Nanobody design against a Campylobacterales DUF1425 protein

A loop tryptophan, with its broad indole ring, is the landmark of this site on a DUF1425 domain-containing protein from Campylobacterales. Around it lie strands bearing both hydrophobic and acidic side chains. The binder is a 122-residue nanobody. All structures, and all gains, losses and neutral effects reported here, are computed estimates rather than measurements.

Target sequence, possibly one domain of the protein: MPITKSLTPLYAAGILLVLMSGCASKVDIIGEERVEINHHKSFQEGAFLKVVAELENDDNDETEGFVYQIEWYDKNGIIKDTTPWKPITIHKNQKVQIVEMSSVPDVVDYKIIVSVPEK

Starting nanobody: QVQLVESGGGLVQAGGSLRLSCAASGLTLSTYNMGWFRQAPGKEREFVAAINPFGFKVYADSVKGRFTISRDNSKNTQYLQMNSLKPEDTAVYYCAASRNGSLRHASQYDYWGQGTQVTVSS

Predicted starting complex, target first:
Amino acid sequence: MPITKSLTPLYAAGILLVLMSGCASKVDIIGEERVEINHHKSFQEGAFLKVVAELENDDNDETEGFVYQIEWYDKNGIIKDTTPWKPITIHKNQKVQIVEMSSVPDVVDYKIIVSVPEK
Amino acid sequence: QVQLVESGGGLVQAGGSLRLSCAASGLTLSTYNMGWFRQAPGKEREFVAAINPFGFKVYADSVKGRFTISRDNSKNTQYLQMNSLKPEDTAVYYCAASRNGSLRHASQYDYWGQGTQVTVSS
Repeated sequence: MPITKSLTPLYAAGILLVLMSGCASKVDIIGEERVEINHHKSFQEGAFLKVVAELENDDNDETEGFVYQIEWYDKNGIIKDTTPWKPITIHKNQKVQIVEMSSVPDVVDYKIIVSVPEK
Repeated sequence: QVQLVESGGGLVQAGGSLRLSCAASGLTLSTYNMGWFRQAPGKEREFVAAINPFGFKVYADSVKGRFTISRDNSKNTQYLQMNSLKPEDTAVYYCAASRNGSLRHASQYDYWGQGTQVTVSS
């Protein structure tokens, strides 16, 4: 029965892939930790990458404005482009969805940068 | 005619401090991403610190807690205060500016200074 052979290689391959691929976070929050990224995922649309993320203001004090930017990377991990810094307002204890698409081709990976301004 | 001119480099003993300056002309510094990069002999240029137009600061992990980036908009100048210097901080330090792009990646910066040498002796 080859079932044990299949399971063993898949298990080892899965572990190896995690070790080789799982070193860097796709989220970078600059400044105070008043914003969380609850979910994020990407979709390849032709040569372009679409990113969807849910941001949450989990600060109980105030509604705040944040700025964010997406970094776009090719298959070799080389940065190809970014979005501009974009403002976003998230009311206290609320969630907002962002949707971004790369404007240059051959993008397969991303990083979401959120800057939380002082005051 | 954009120009970035670094100054303040020199020789310092380990544990010492230096403040680098980058005077800008031909651009309004406060509307740009402004960065500091460094390059040691035989190594690639590496990110040190940056400040975005909204005043937010980012640092390389190797310098967090020791280096502070700041700017003086009235003098159109940015600074890098370097404390608790280590021999590993020895490098040519470059000021950089861009209107757009990532803060941490050198390829994203449009304007560069000539560099100032920082040497940290043990």

Numbering is sequential along each chain and follows no antibody scheme. In the starting model, the binder's Asn33 (CDR1), Asn52 and Phe54 (CDR2), and Leu103 (CDR3) gather around the target's Trp85. Elsewhere, CDR2 meets the target's Ile30, Val67 and Ser115 to Pro117, while CDR3 reaches Asp28, Gln69, Glu71 and Ile79. Each trial modifies the best design so far and is compared with it.

Trial 1. F56V in CDR2 and G101P in CDR3 are together predicted to be strongly deleterious. The binder's Phe56 lies against the target's Ser115, Val116 and Pro117, and Gly101 makes a backbone hydrogen bond to the target's Gln69. The variant has no reliable pose. Proline restricts the backbone and lacks an amide hydrogen, which could disrupt that bond, but the swaps are not tested separately.

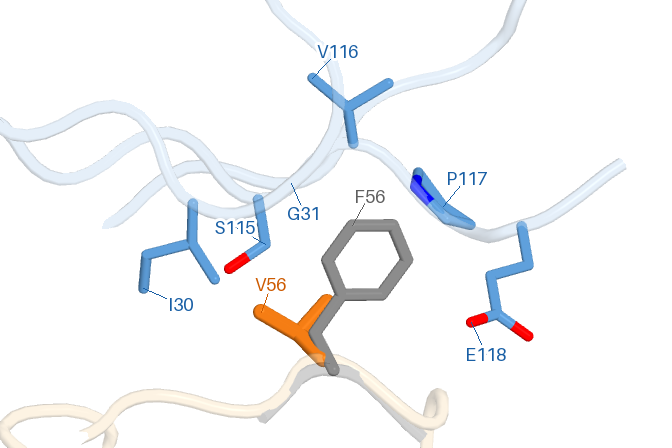
F56V laid onto the earlier pose near Ser115 to Pro117, with the old side chain gray, the new one orange and target residues blue. Only one of the repeated predictions is pictured each time, with dashes for its possible hydrogen bonds; the discussion ignores those that don't recur across predictions.

Trial 2. F56H with Q108V in CDR3 is predicted to destabilize the complex greatly. Histidine puts a more polar ring where Phe56 meets the target's Val116 and Pro117, and valine shortens the side chain resting on the target's Ile79. Either could weaken packing, though the model is too uncertain to show which.

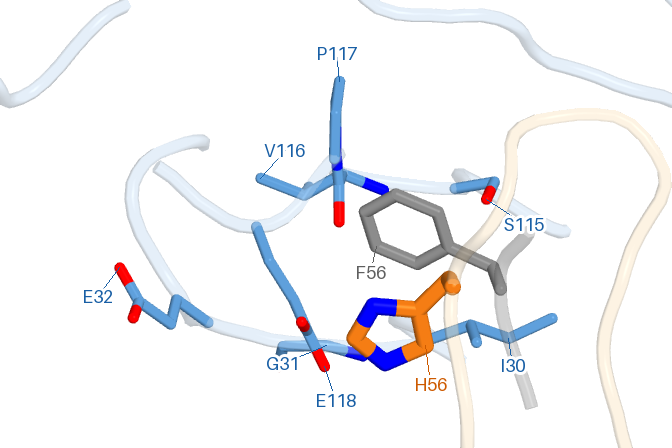
F56H beside the target's Ile30, Ser115, Val116 and Pro117.

Trial 3. F54L, in CDR2, is predicted to be deleterious. Phe54 sits against the target's Val67 and Trp85. Leucine remains hydrophobic but gives up the flat aromatic face, which may matter with the neighboring binder residues as they stand. No dependable placement emerges.

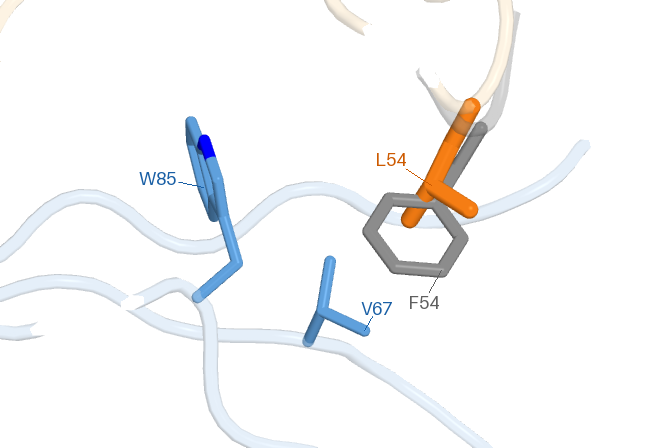
F54L with the target's Val67 and Trp85.

Trial 4. Pairing N52I in CDR2 with H105F in CDR3 gives a predicted destabilization. Asn52 touches the target's Trp85, and His105 touches its Ile79. Both swaps trade hydrogen-bonding groups for hydrocarbon, which looks suitable for such partners, yet the binder cannot be placed with confidence. Polarity may be useful at one or both positions.

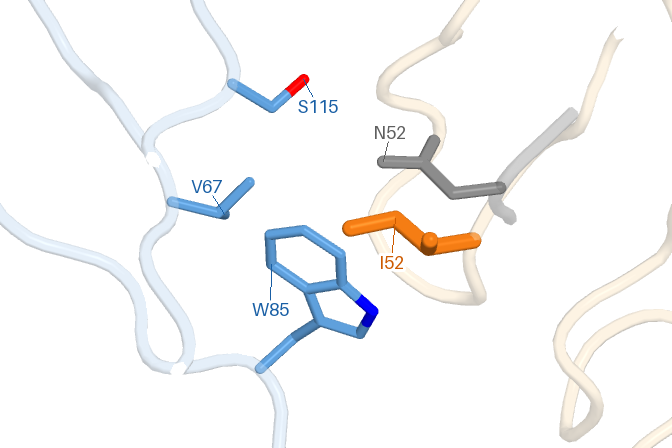
N52I among the target's Val67, Trp85 and Ser115.

Trial 5. V58Y, in CDR2, is predicted to be neutral. Tyrosine keeps valine's contact with the target's Ile30 and extends to Ile113. The binder's Arg104 gains a salt bridge to the target's Glu71 but also nears the like charge of Lys111, and Asn33 loses its hydrogen bond to Trp85. These changes may cancel. The starting nanobody remains the best design so far.

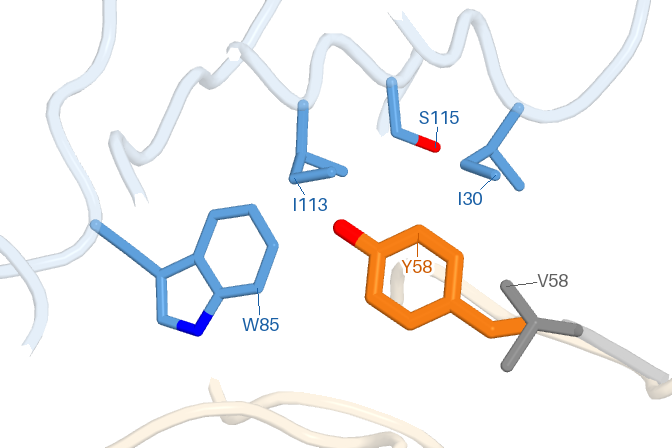
V58Y with the target's Ile30, Trp85, Ile113 and Ser115.

Trial 6. N52I and G101L together are predicted to be highly deleterious. Isoleucine again replaces the amide beside the target's Trp85, while leucine adds bulk where the binder's backbone bonds to Gln69. There is no trustworthy pose to inspect. Both replacements of Gly101 accompany large predicted losses, suggesting a need for little bulk or a flexible backbone, although neither is made alone.

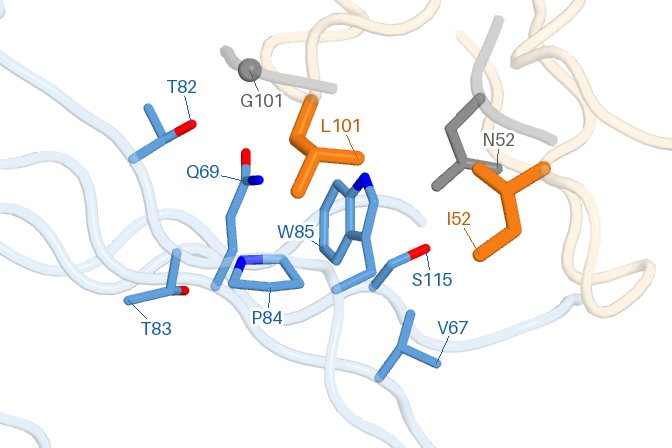
G101L and N52I near the target's Gln69, Thr82, Trp85 and Ser115.

Trial 7. Combining F56Y with R104H in CDR3 is predicted to destabilize the complex. Tyrosine adds a hydroxyl to the ring lying along the target's Ser115 to Pro117. Histidine, shorter than arginine and mostly uncharged, is unlikely to keep the salt bridge to the target's Asp28. The pose is unresolved, and either swap could be responsible.

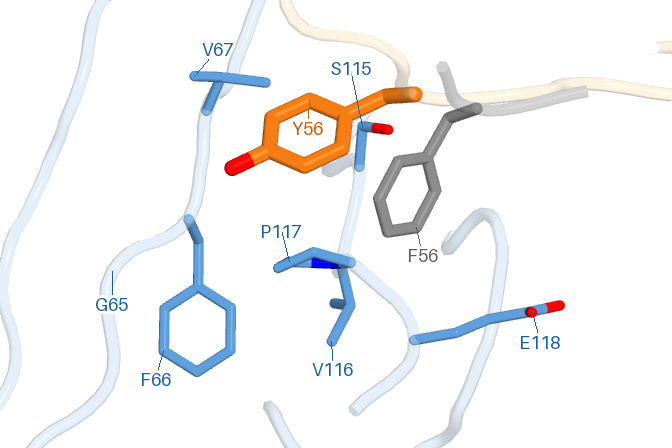
F56Y with the target's Phe66, Val67 and Ser115 to Glu118.

Trial 8. For F54A, the prediction is a large destabilization. Alanine removes the ring that covers the target's Val67 and Trp85, and the binder finds no convincing position. The loss exceeds that with leucine, suggesting that position 54 needs hydrophobic bulk.

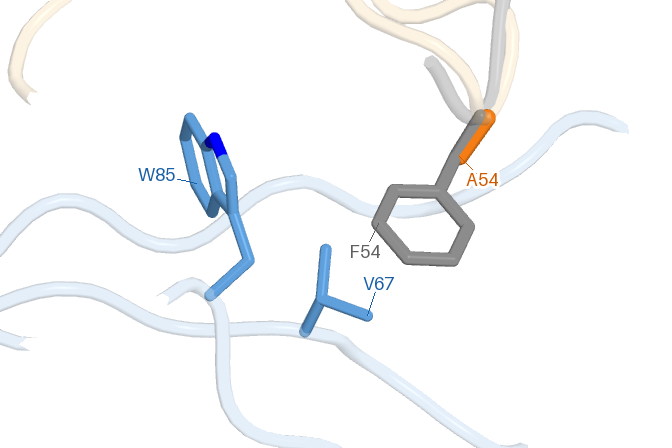
F54A laid onto the earlier pose, beside the target's Val67 and Trp85.

Trial 9. F56I is predicted to be beneficial. Isoleucine retains phenylalanine's contacts with the target's Ser115 and Pro117, gives up Val116, and picks up Ile30 and Val67. A compact, branched side chain seems to fit among these aliphatic residues better than a ring, even though the binder's Asn33 loses its hydrogen bond to Trp85. Ile56 is carried forward.

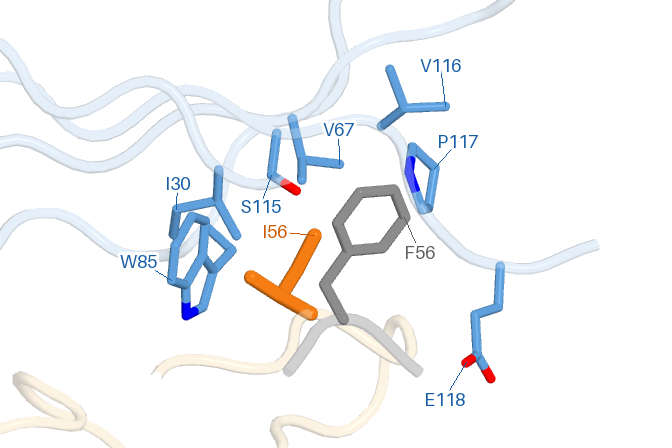
F56I among the target's Ile30, Val67, Ser115 and Pro117.

Trial 10. N52Y with I56R is predicted to be severely deleterious. Tyrosine brings a large ring next to the target's Trp85, and arginine puts a long, charged chain where Ile56 nestles against Ile30 and Val67. Crowding and a buried charge are plausible causes, but no firm pose is available to check them.

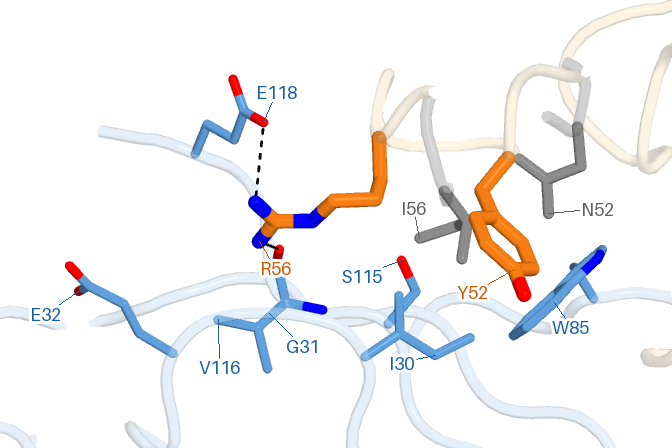
I56R and N52Y near the target's Ile30, Trp85 and Ser115.

Trial 11. G55R in CDR2 plus S102D in CDR3 is predicted to destabilize the complex sharply. Gly55 only grazes the target's Glu118, whereas Ser102 rests against Glu71 and hydrogen bonds to it. Aspartate would face that carboxylate with a like charge, and arginine may strain a turn suited to glycine. Both remain guesses, since the variant does not settle into a clear pose.

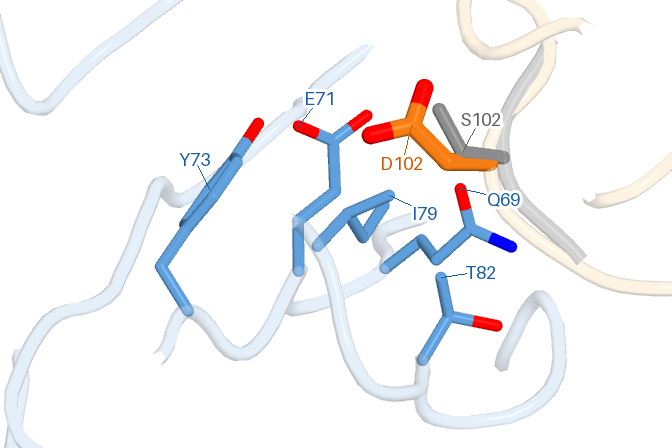
S102D laid onto the earlier pose, near the target's Gln69, Glu71 and Tyr73.

Trial 12. N33Q in CDR1 and F54L are jointly predicted to be strongly beneficial. Asn33 by now only brushes the target's Trp85, and Gln33 makes no lasting contact. Leu54 stays on Trp85 but lacks phenylalanine's contact with Val67. The binder's Ile56 gains packing against Trp85 as Leu103 loses it. These contacts do not explain so large a gain. F54L alone is deleterious in trial 3, so its effect probably depends on Gln33, Ile56 or both. The two swaps join the best design so far.

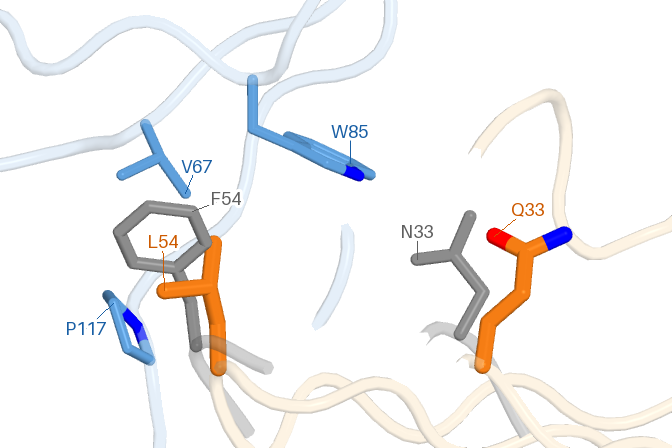
F54L and N33Q with the target's Val67, Trp85 and Pro117.

Trial 13. L103V, in CDR3, is predicted to be strongly deleterious. Leu103 is only in light contact with the target's Trp85, and the shorter valine has no steady partner. The binder's Ile56 also moves off the target's Ile30 and onto Val67. Leucine may help seat the loops in a way that its slight direct contact understates.

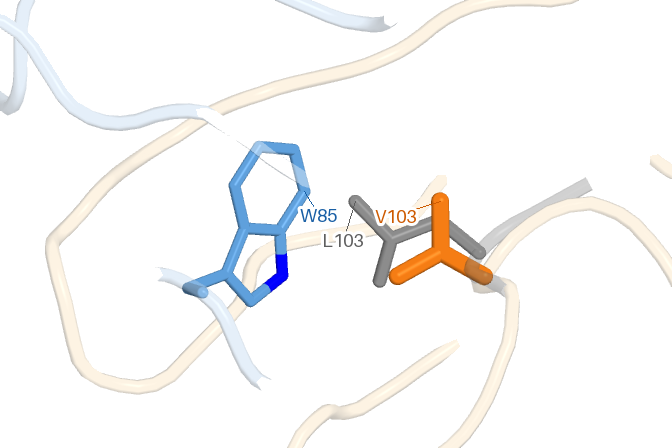
L103V beside the target's Trp85.

Trial 14. N52D with I56V is predicted to stabilize the complex. Asn52 merely skims the target's Trp85, whereas Asp52 hydrogen bonds to Ser115. Val56 keeps isoleucine's contact with Ile30 and trades Trp85 and Ser115 for Pro117. The pose shifts: the binder's Gln33 now hydrogen bonds to Trp85, Pro53 lies against it, and Leu54 moves from it to Val67, while Arg104 loses its salt bridge to Asp28. The new hydrogen bonds may drive the gain, though neither swap can take sole credit. Valine also appears in trial 1, which shifts suspicion there toward the proline. Both swaps are kept.

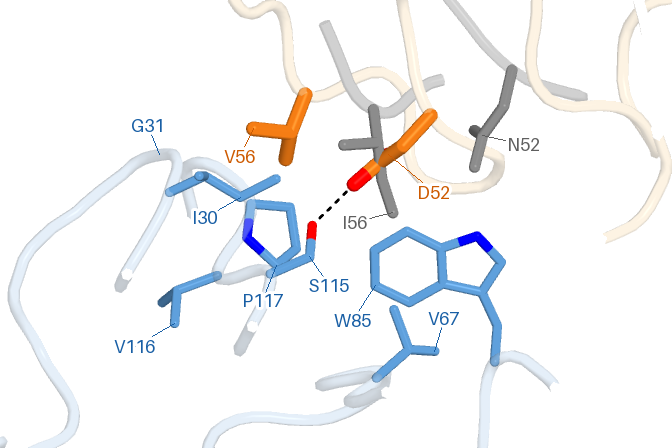
I56V and N52D with the target's Ile30, Trp85, Ser115 and Pro117.

Trial 15. H105L together with Q108W is predicted to destabilize the complex markedly. Leu105 keeps histidine's contact with the target's Ile79 but loses Tyr73. Trp108 spreads from Ile79 to Lys80 and Asp81, while the binder's Ser102 loses both its hydrogen bond and its packing with Glu71. Wider coverage at the edge apparently fails to repay these losses.

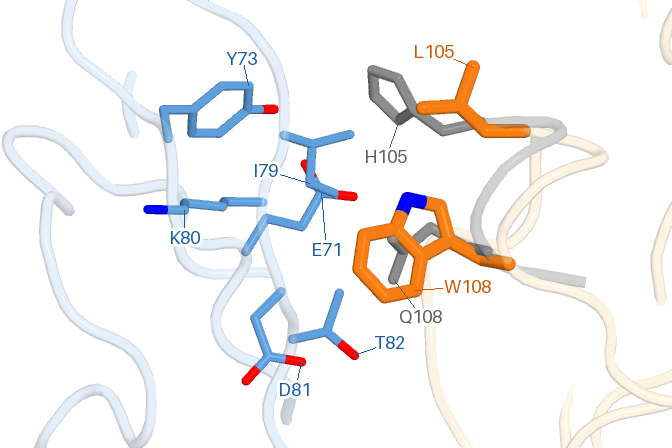
Q108W and H105L near the target's Glu71, Tyr73 and Ile79 to Asp81.

The best design overall comes from trial 14 and carries N33Q, N52D, F54L and F56V. Its interface is modelled with confidence, and its predicted gain over the start is large.

Final nanobody: QVQLVESGGGLVQAGGSLRLSCAASGLTLSTYQMGWFRQAPGKEREFVAAIDPLGVKVYADSVKGRFTISRDNSKNTQYLQMNSLKPEDTAVYYCAASRNGSLRHASQYDYWGQGTQVTVSS

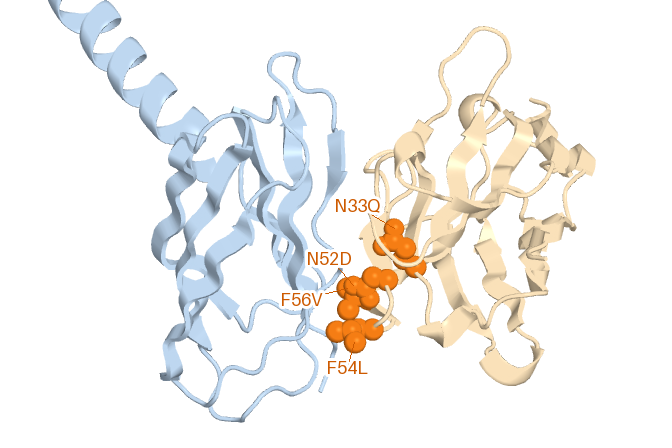
The final complex, with the target pale blue, the binder pale orange and side chains that differ from the start as orange spheres.

The predictions favor a binder that surrounds the target's Trp85 with modest side chains: Gln33 for a hydrogen bond, Pro53 and Leu103 for packing, and Asn100, which bonds to its backbone and touches Pro84. In CDR2 they favor compact hydrophobic residues, with Leu54 against the target's Phe66, Val67 and Pro117, and valine or isoleucine at 56 against Ile30. Position 58 accepts valine or tyrosine, and position 52 suits a small polar residue, with aspartate reaching the target's Ser115.

In CDR3 the models favor keeping Gly101 for backbone bonds to the target's Gln69 and Thr82, Ser102 for Glu71, His105 for Tyr73 and Ile79, and Gln108 for Ile79. The salt bridge to Asp28 appears dispensable in the final pose.

The clearest things to avoid, on these predictions, are alanine at binder position 54 and valine at 103. Evidence from paired swaps is less certain, but it argues against bulky or hydrophobic residues at 52, polar rings or arginine at 56, replacing Gly101, an acid at 102, and hydrophobic replacements at 105 and 108.